# Mutating a minibinder against NADPH-dependent 7-cyano-7-deazaguanine reductase

The target was bacterial NADPH-dependent 7-cyano-7-deazaguanine reductase.

Target sequence: MKTNHPETYDGRQDHIPSLKTPEIESFTNVYEGKDYTIDFTVPEFTAVCPKTGLPDFGVIYVSYVPTKRCIELKSFKEYILSYRNVGVFHEFLVNKIMEDLIAAIDPKYLKVIGDYNARGGIKTVVTREYNKI

Starting binder sequence: GGVIRVTFILPGSKDKKGELNIENPPTVTIDVPVDELDEYLAREDEIYEEVRRRLEEIDRERNQ

Predicted starting complex, target first:
């Protein structure tokens, strides 16, 4: 049964295009079993504030302990860049990145930090941590 | 069951000498269970104003 309820287009925020996320690629961790931390930074993150339509700026930090797979960094940078014209709440973004990374590499530990520039005189930092065990 | 930690910082806060509190600015942290994120965002404006008041209170307390 086809249904296209008007409310599924949800007011003005639904003008924002559906999230389009390129695949996060991975490669084999040849040091599996020898726990180590990989940290990296995407320093020029930008997306659109869904409430104001203005750009948000910030830095995405990722820290993880791999199991079988490591993040392929070029693909992850392209994944992050795909948000540049997407209206997304800071909290959803960090959560979306966390879940997409878990699905891509199944890490032992993962922390994602969205470190956003101040808005209205208040700076917001959003953090999510994940432990597999 | 994860938790999203949202940290709010008042970066323009100054001490009694008028110098920026770079190392220890006023800060408020809220932990939001992932399964409650929609409810949190529905109240975000209210929460933001409560956080602003608390940050400003912390700032005033330091400048007594």
């Amino acid at each position: 049964m086809k249904t296209n309820h008007p409310e599924t287009y949800d007011g003005r925020q639904d003008h924002i295009p559906s999230l389009k996320t390129p695949e996060i690629e991975s490669f084999t961790n040849v040091y599996e079993g020898k726990d180590y931390t990989i940290d990296f930074t995407v320093p020029e993150f930008t997306a659109v504030c869904p409430k104001t339509g203005l750009p948000d700026f910030g830095v995405i930090y990722v820290s993880y302990v791999p199991t079988k797979r490591c993040i392929e960094l070029k693909s992850f940078k392209e994944y992050i860049l795909s948000y540049r014209n997407v209206g997304v709440f800071h909290e959803f973004l960090v959560n979306k990145i966390m879940e997409d990374l878990i699905a891509a590499i199944d890490p032992k530990y993962l922390k994602v930090i969205g470190d956003y520039n101040a808005r209205g005189g208040i700076k917001t930092v959003v953090t999510r941590e994940y432990n597999k065990i | 069951g994860g938790v999203i930690r949202v940290t709010f910082i008042l970066p323009g806060s100054k001490d009694k000498k008028g110098e920026l509190n770079i190392e220890n600015p006023p800060t408020v942290t809220i932990d939001v269970p992932v399964d409650e994120l929609d409810e949190y965002l529905a109240r975000e404006d209210e929460i933001y104003e409560e956080v602003r008041r608390r940050l400003e209170e912390i700032d005033r307390e330091r400048n007594q």

All structures and outcomes here were computed, and none was measured.

## Design 1: Arg52→Trp

Once Arg52→Trp was introduced, the predicted interaction weakened. Arg52, in the binder's helix, had hydrogen-bonded to the backbone of target Gly120 and rested against target Ile122. Tryptophan kept only the packing, and binder Tyr48 also lost its bond to the backbone of target Arg119. This target loop probably suited a long, flexible hydrogen-bond donor. The starting sequence remained the working design.

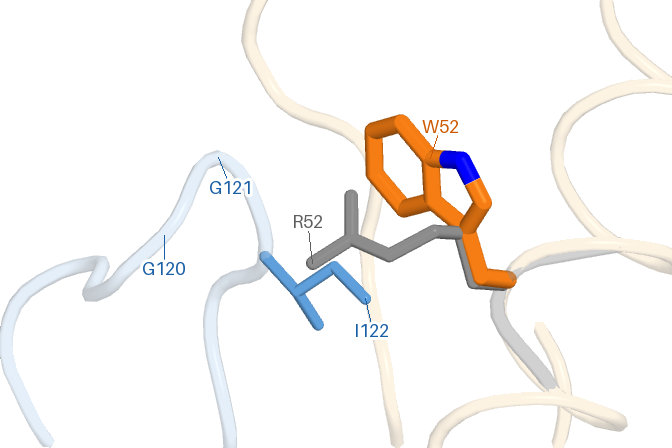
Arg52→Trp beside target Gly120, Gly121 and Ile122, with the old side chain gray, the new one orange and target residues blue. These views use one predicted model apiece and draw its polar contacts as dashes; some don't hold up in repeat predictions, and the text doesn't count them.

## Design 2: Ile9→Trp

Predicted affinity for the Ile9→Trp variant fell sharply, and it was dropped. In the binder's first strand, both residues packed against target Lys123 and shared a backbone hydrogen bond with it. Nearby, binder Val6 and Phe8 gained contact with target Val126 and Thr124, respectively, while binder Ile4 left target Arg128. The bulky indole may have shifted the strand, though the contacts did not explain so large a loss.

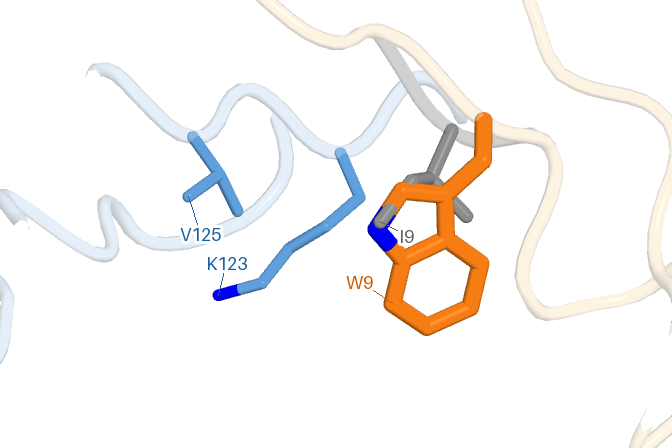
Ile9→Trp with target Lys123 and Val125.

## Design 3: Tyr40→Lys

The prediction was that Tyr40→Lys left binding about the same. At this helix position, packing against target Glu91 gave way to a salt bridge with it, and binder Ile4 and Val6 gained contacts. However, binder Glu44 lost its salt bridge to target Lys51, so the changes may have cancelled out. Tyr40 stayed.

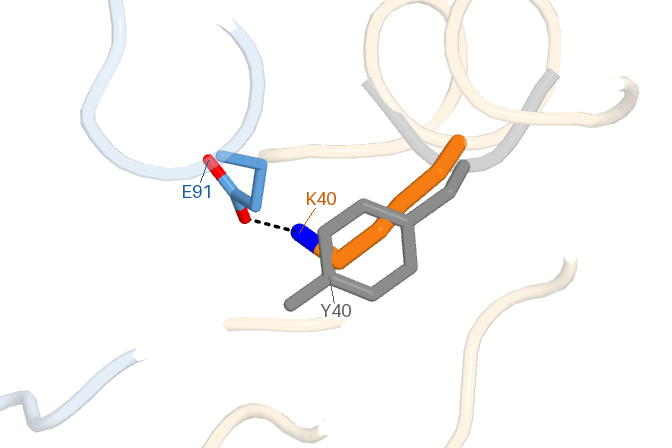
Tyr40→Lys with target Glu91.

## Design 4: Leu37→Tyr

Computed affinity after Leu37→Tyr was reduced. Tyrosine preserved this helix residue's packing against target Glu91 and Phe92 and added a hydrogen bond to Glu91. Yet binder Tyr40 lost contact with Glu91, as did binder Ile4 with target Arg128. The larger, more polar side chain seemed to fit less well, and leucine was retained.

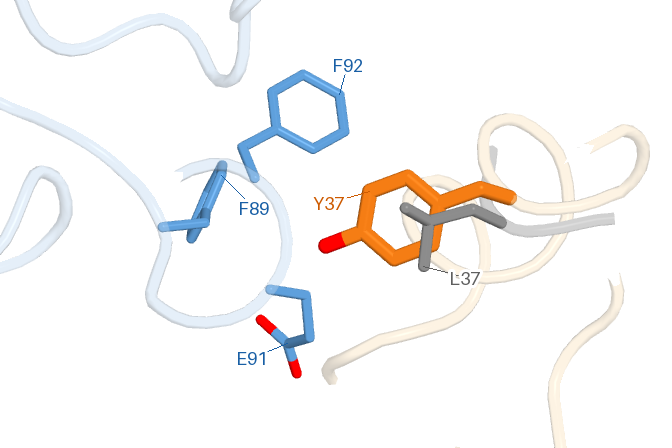
Leu37→Tyr with target Phe89, Glu91 and Phe92.

## Design 5: Val34→Thr

With Val34→Thr installed, the binder was predicted to be roughly equivalent. This loop residue lay against target Arg128 in either form, suggesting that a small branched shape sufficed with or without a hydroxyl. The mutation was not carried forward.

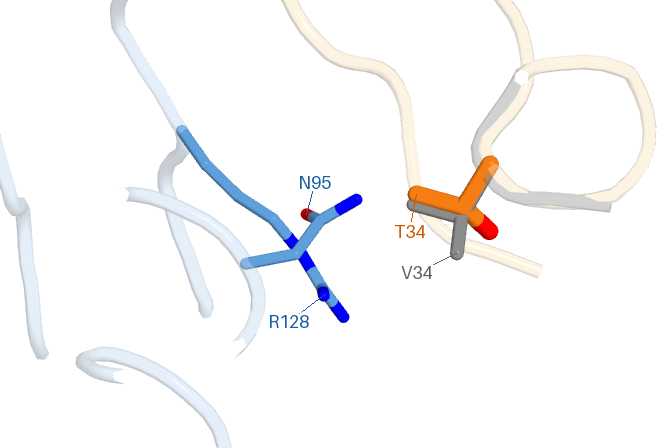
Val34→Thr with target Asn95 and Arg128.

## Design 6: Thr29→Val

For modelled binding, Thr29→Val was beneficial, and it entered the working design. Neither residue, in the binder's second strand, made a lasting target contact. Binder Ile4 and Ile9 lost packing against target Arg128 and Lys123, respectively, so the contacts did not explain the gain. Valine favors strands and might have steadied the binder's own fold.

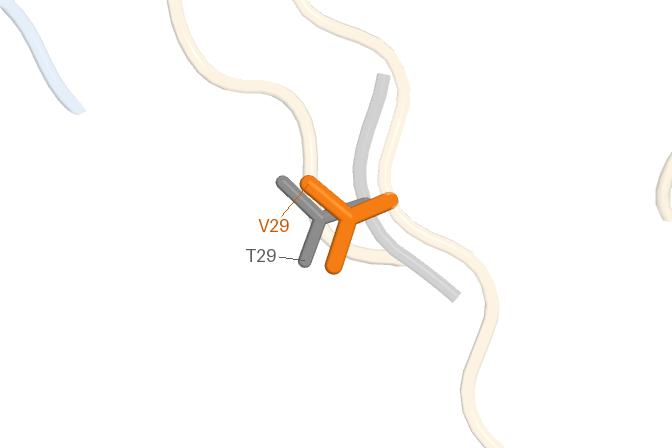
Thr29→Val, with no target residue near enough to be drawn.

## Design 7: Leu37→His

Once Leu37→His was made, the computed interaction was weaker than the working design's. Histidine still lay against target Glu91 and Phe92, and added packing and a hydrogen bond with target Asn95. As with tyrosine, a new hydrogen bond apparently could not make up for replacing a well-fitted aliphatic side chain. The mutation was discarded.

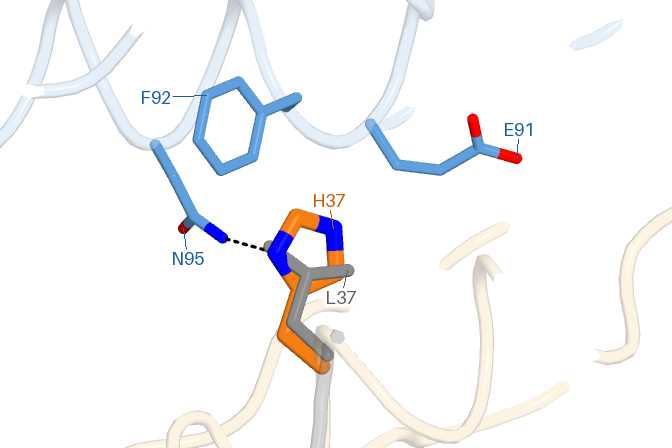
Leu37→His with target Glu91, Phe92 and Asn95.

## Design 8: Ile4→Pro

Predicted affinity for the Ile4→Pro variant went down steeply. This first-strand position switched its packing from target Asn95 to target Arg128, which binder Val34 no longer reached. A new backbone bond between binder Gly2 and target Glu129 did not compensate, nor did renewed packing of binder Ile9 against target Lys123. Proline lacks an amide hydrogen and restricts the backbone, so it probably distorted the strand. Ile4 stayed.

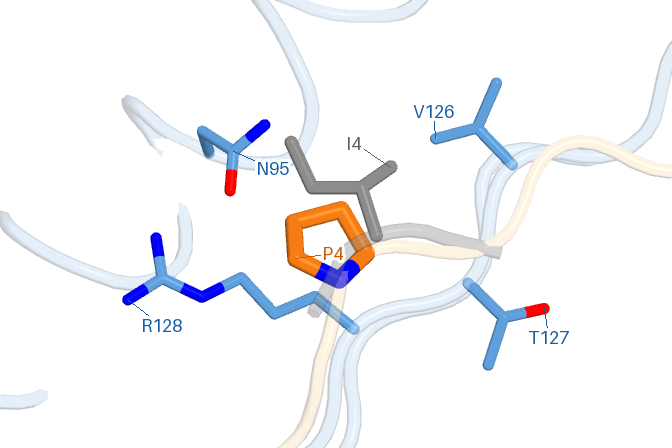
Ile4→Pro with target Asn95, Val126, Thr127 and Arg128.

## Design 9: Leu37→Asn

The prediction was that Leu37→Asn greatly weakened binding, and it was rejected. The variant could not be placed reliably on the target, so its contacts were unknown. Small, polar asparagine presumably could not replace leucine against target Glu91 and Phe92. Like tyrosine and histidine, it pointed to a preference for a nonpolar side chain here.

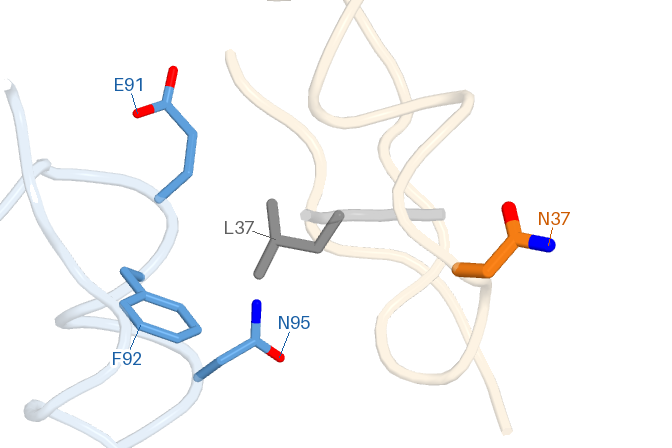
Leu37→Asn, overlaid on the earlier design's pose, with target Glu91, Phe92 and Asn95.

## Design 10: Arg5→Asn

Expected affinity after Arg5→Asn was lower, so arginine remained. The backbone hydrogen bond from this first-strand position to target Thr127 survived, and binder Ile9 regained packing against target Lys123. These contacts offered no reason for the decline, although asparagine's low strand propensity could have contributed.

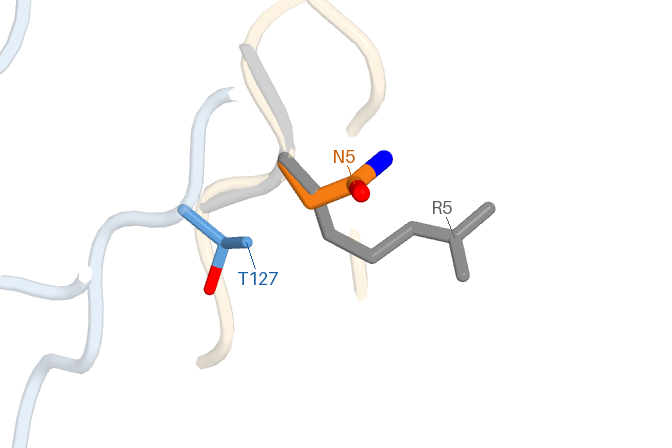
Arg5→Asn with target Thr127.

## Design 11: Ile58→Leu

With Ile58→Leu in place, modelled binding was about equal to the working design's. Neither side chain at this helix position consistently reached the target, which plausibly made the conservative swap neutral. It was not kept.

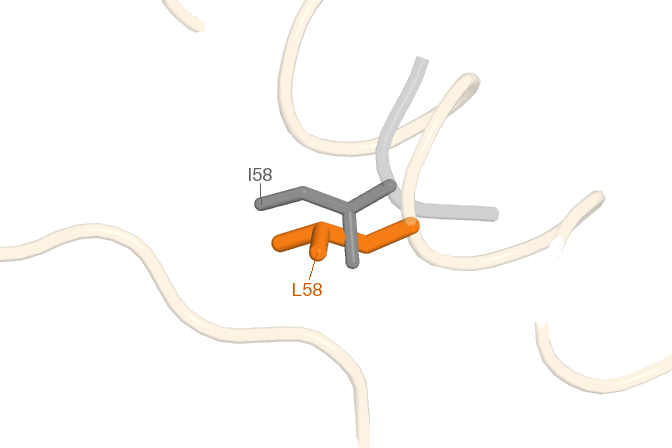
Ile58→Leu, with no target residue close enough to show.

## Design 12: Arg5→His

For predicted binding, Arg5→His was harmful, and it was set aside. The backbone bond to target Thr127 again persisted, leaving the loss unexplained. Since both replacements fared worse, arginine may have helped through its charge or by supporting the strand.

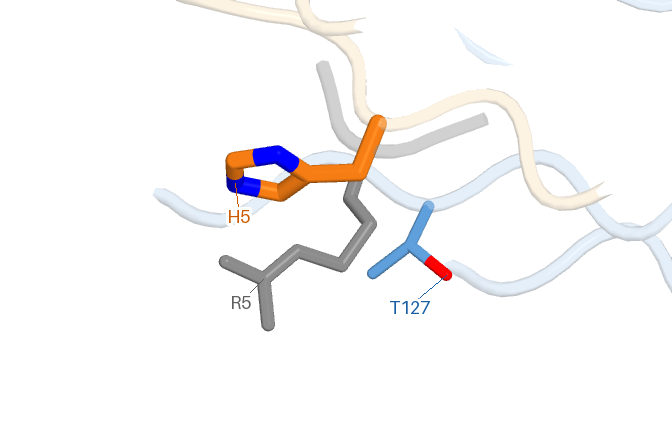
Arg5→His with target Thr127.

## Design 13: Pro11→Val

Once Pro11→Val was introduced, the predicted interaction strengthened. Proline, in the loop after the binder's first strand, had leaned on target Lys123. Valine did too, and added packing and a backbone hydrogen bond with target Gly121. Binder Tyr40 also gained a hydrogen bond to target Glu91. Removing the proline ring freed a backbone amide and probably let the strand pairing extend. The mutation joined Thr29→Val in the working design.

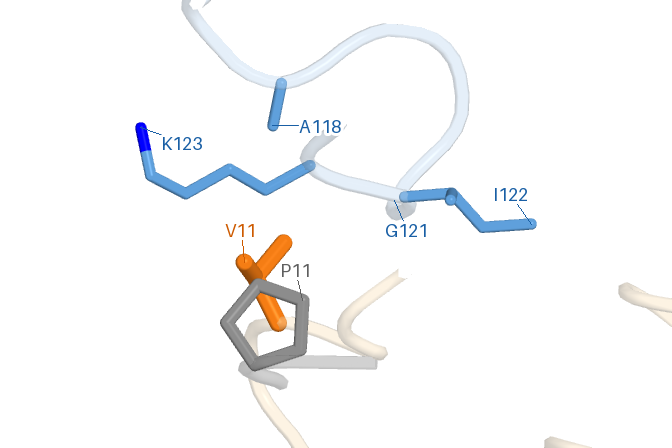
Pro11→Val with target Ala118, Gly121, Ile122 and Lys123.

## Design 14: Glu44→Arg

Predicted affinity for the Glu44→Arg variant went up, making it the working design. Glu44, in the binder's helix, had formed a salt bridge with target Lys51 and touched target Phe89. Arginine kept the Phe89 contact but paired with target Glu91, through both packing and a salt bridge. Binder Tyr48 left target Ile122 to pack against and hydrogen-bond with Glu91 as well. Glu44 had sat near that acidic residue in the starting design, so reversing the charge likely turned repulsion into attraction.

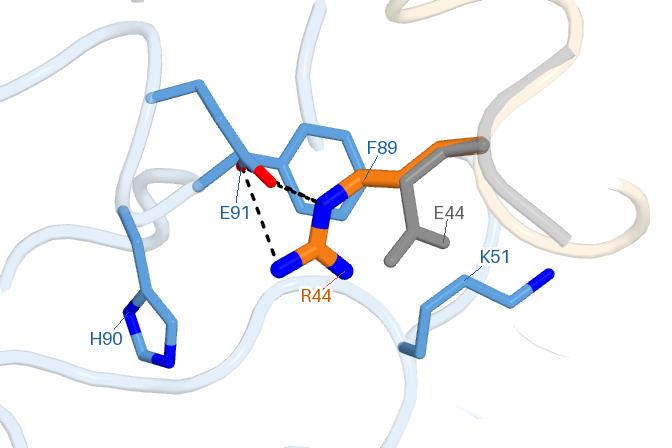
Glu44→Arg with target Lys51, Phe89, His90 and Glu91.

## Design 15: Leu10→Asn

The prediction was that Leu10→Asn left binding essentially unchanged, and it was not adopted. At the end of the binder's first strand, leucine had only grazed target Gly121 and Ile122, and asparagine brushed Gly121 alone. Binder Val11 lost contact with target Ala118, and binder Arg52 lost its bond to target Gly120. The neutral result cautioned against blaming the Arg52→Trp outcome on that bond alone.

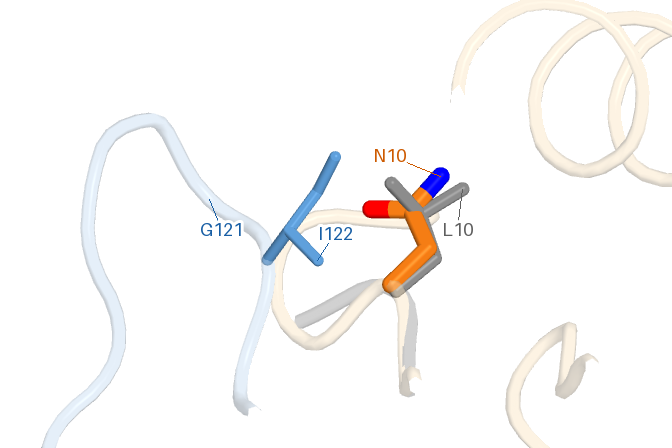
Leu10→Asn with target Gly121 and Ile122.

## Design 16: Val6→Phe

Computed affinity after Val6→Phe was reduced. Valine, in the binder's first strand, had only skimmed target Glu91 and Thr124 through Val126. Phenylalanine pressed against Glu91 and Val126, and binder Ile9 regained packing with target Lys123. However, Glu91 lost its hydrogen bond from binder Tyr40 and its packing with binder Tyr48. The ring probably crowded that network, and valine was kept.

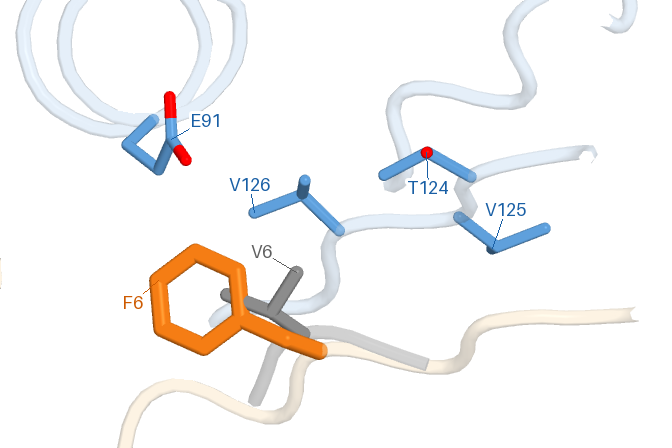
Val6→Phe with target Glu91, Thr124, Val125 and Val126.

## Final design: Pro11→Val/Thr29→Val/Glu44→Arg

Design 14 was the best overall, with a confidently modelled interface and far better predicted binding than the start.

Final sequence: GGVIRVTFILVGSKDKKGELNIENPPTVVIDVPVDELDEYLARRDEIYEEVRRRLEEIDRERNQ

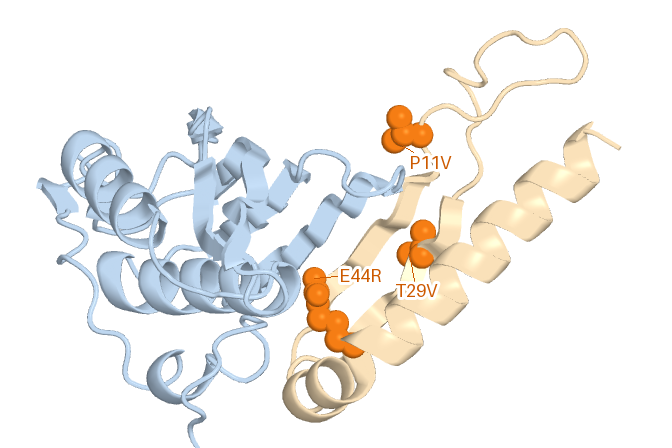
The final complex, with the target pale blue, the binder pale orange and the side chains changed from the start as orange spheres.

## What this target wanted from a binder

The predictions favored a binder strand whose backbone paired through Arg5, Thr7, Ile9 and the adjoining Val11 with target Thr127, Val125, Lys123 and Gly121. Nonpolar binder side chains accompanied it, with Ile4 against target Asn95 and Phe8 against target Ile122 and Thr124. Valine was also preferred at binder position 29, away from the interface.

Along the binder's helix, the favored design had aliphatic Leu37, Leu41 against target Phe89 and Phe92, and Leu55 against target Ile122. A cation at 44 and hydrogen-bonding tyrosines at 40 and 48 surrounded target Glu91. Acidic Asp45 met target Lys51, and the long Arg52 reached target Gly120.

The predictions disfavored proline at binder positions 4 and 11, bulky aromatics at 6, 9 and 52, polar replacements at 37, asparagine or histidine at 5, and glutamate at 44. The swaps tried at 10, 34, 40 and 58 were tolerated but brought no predicted gain.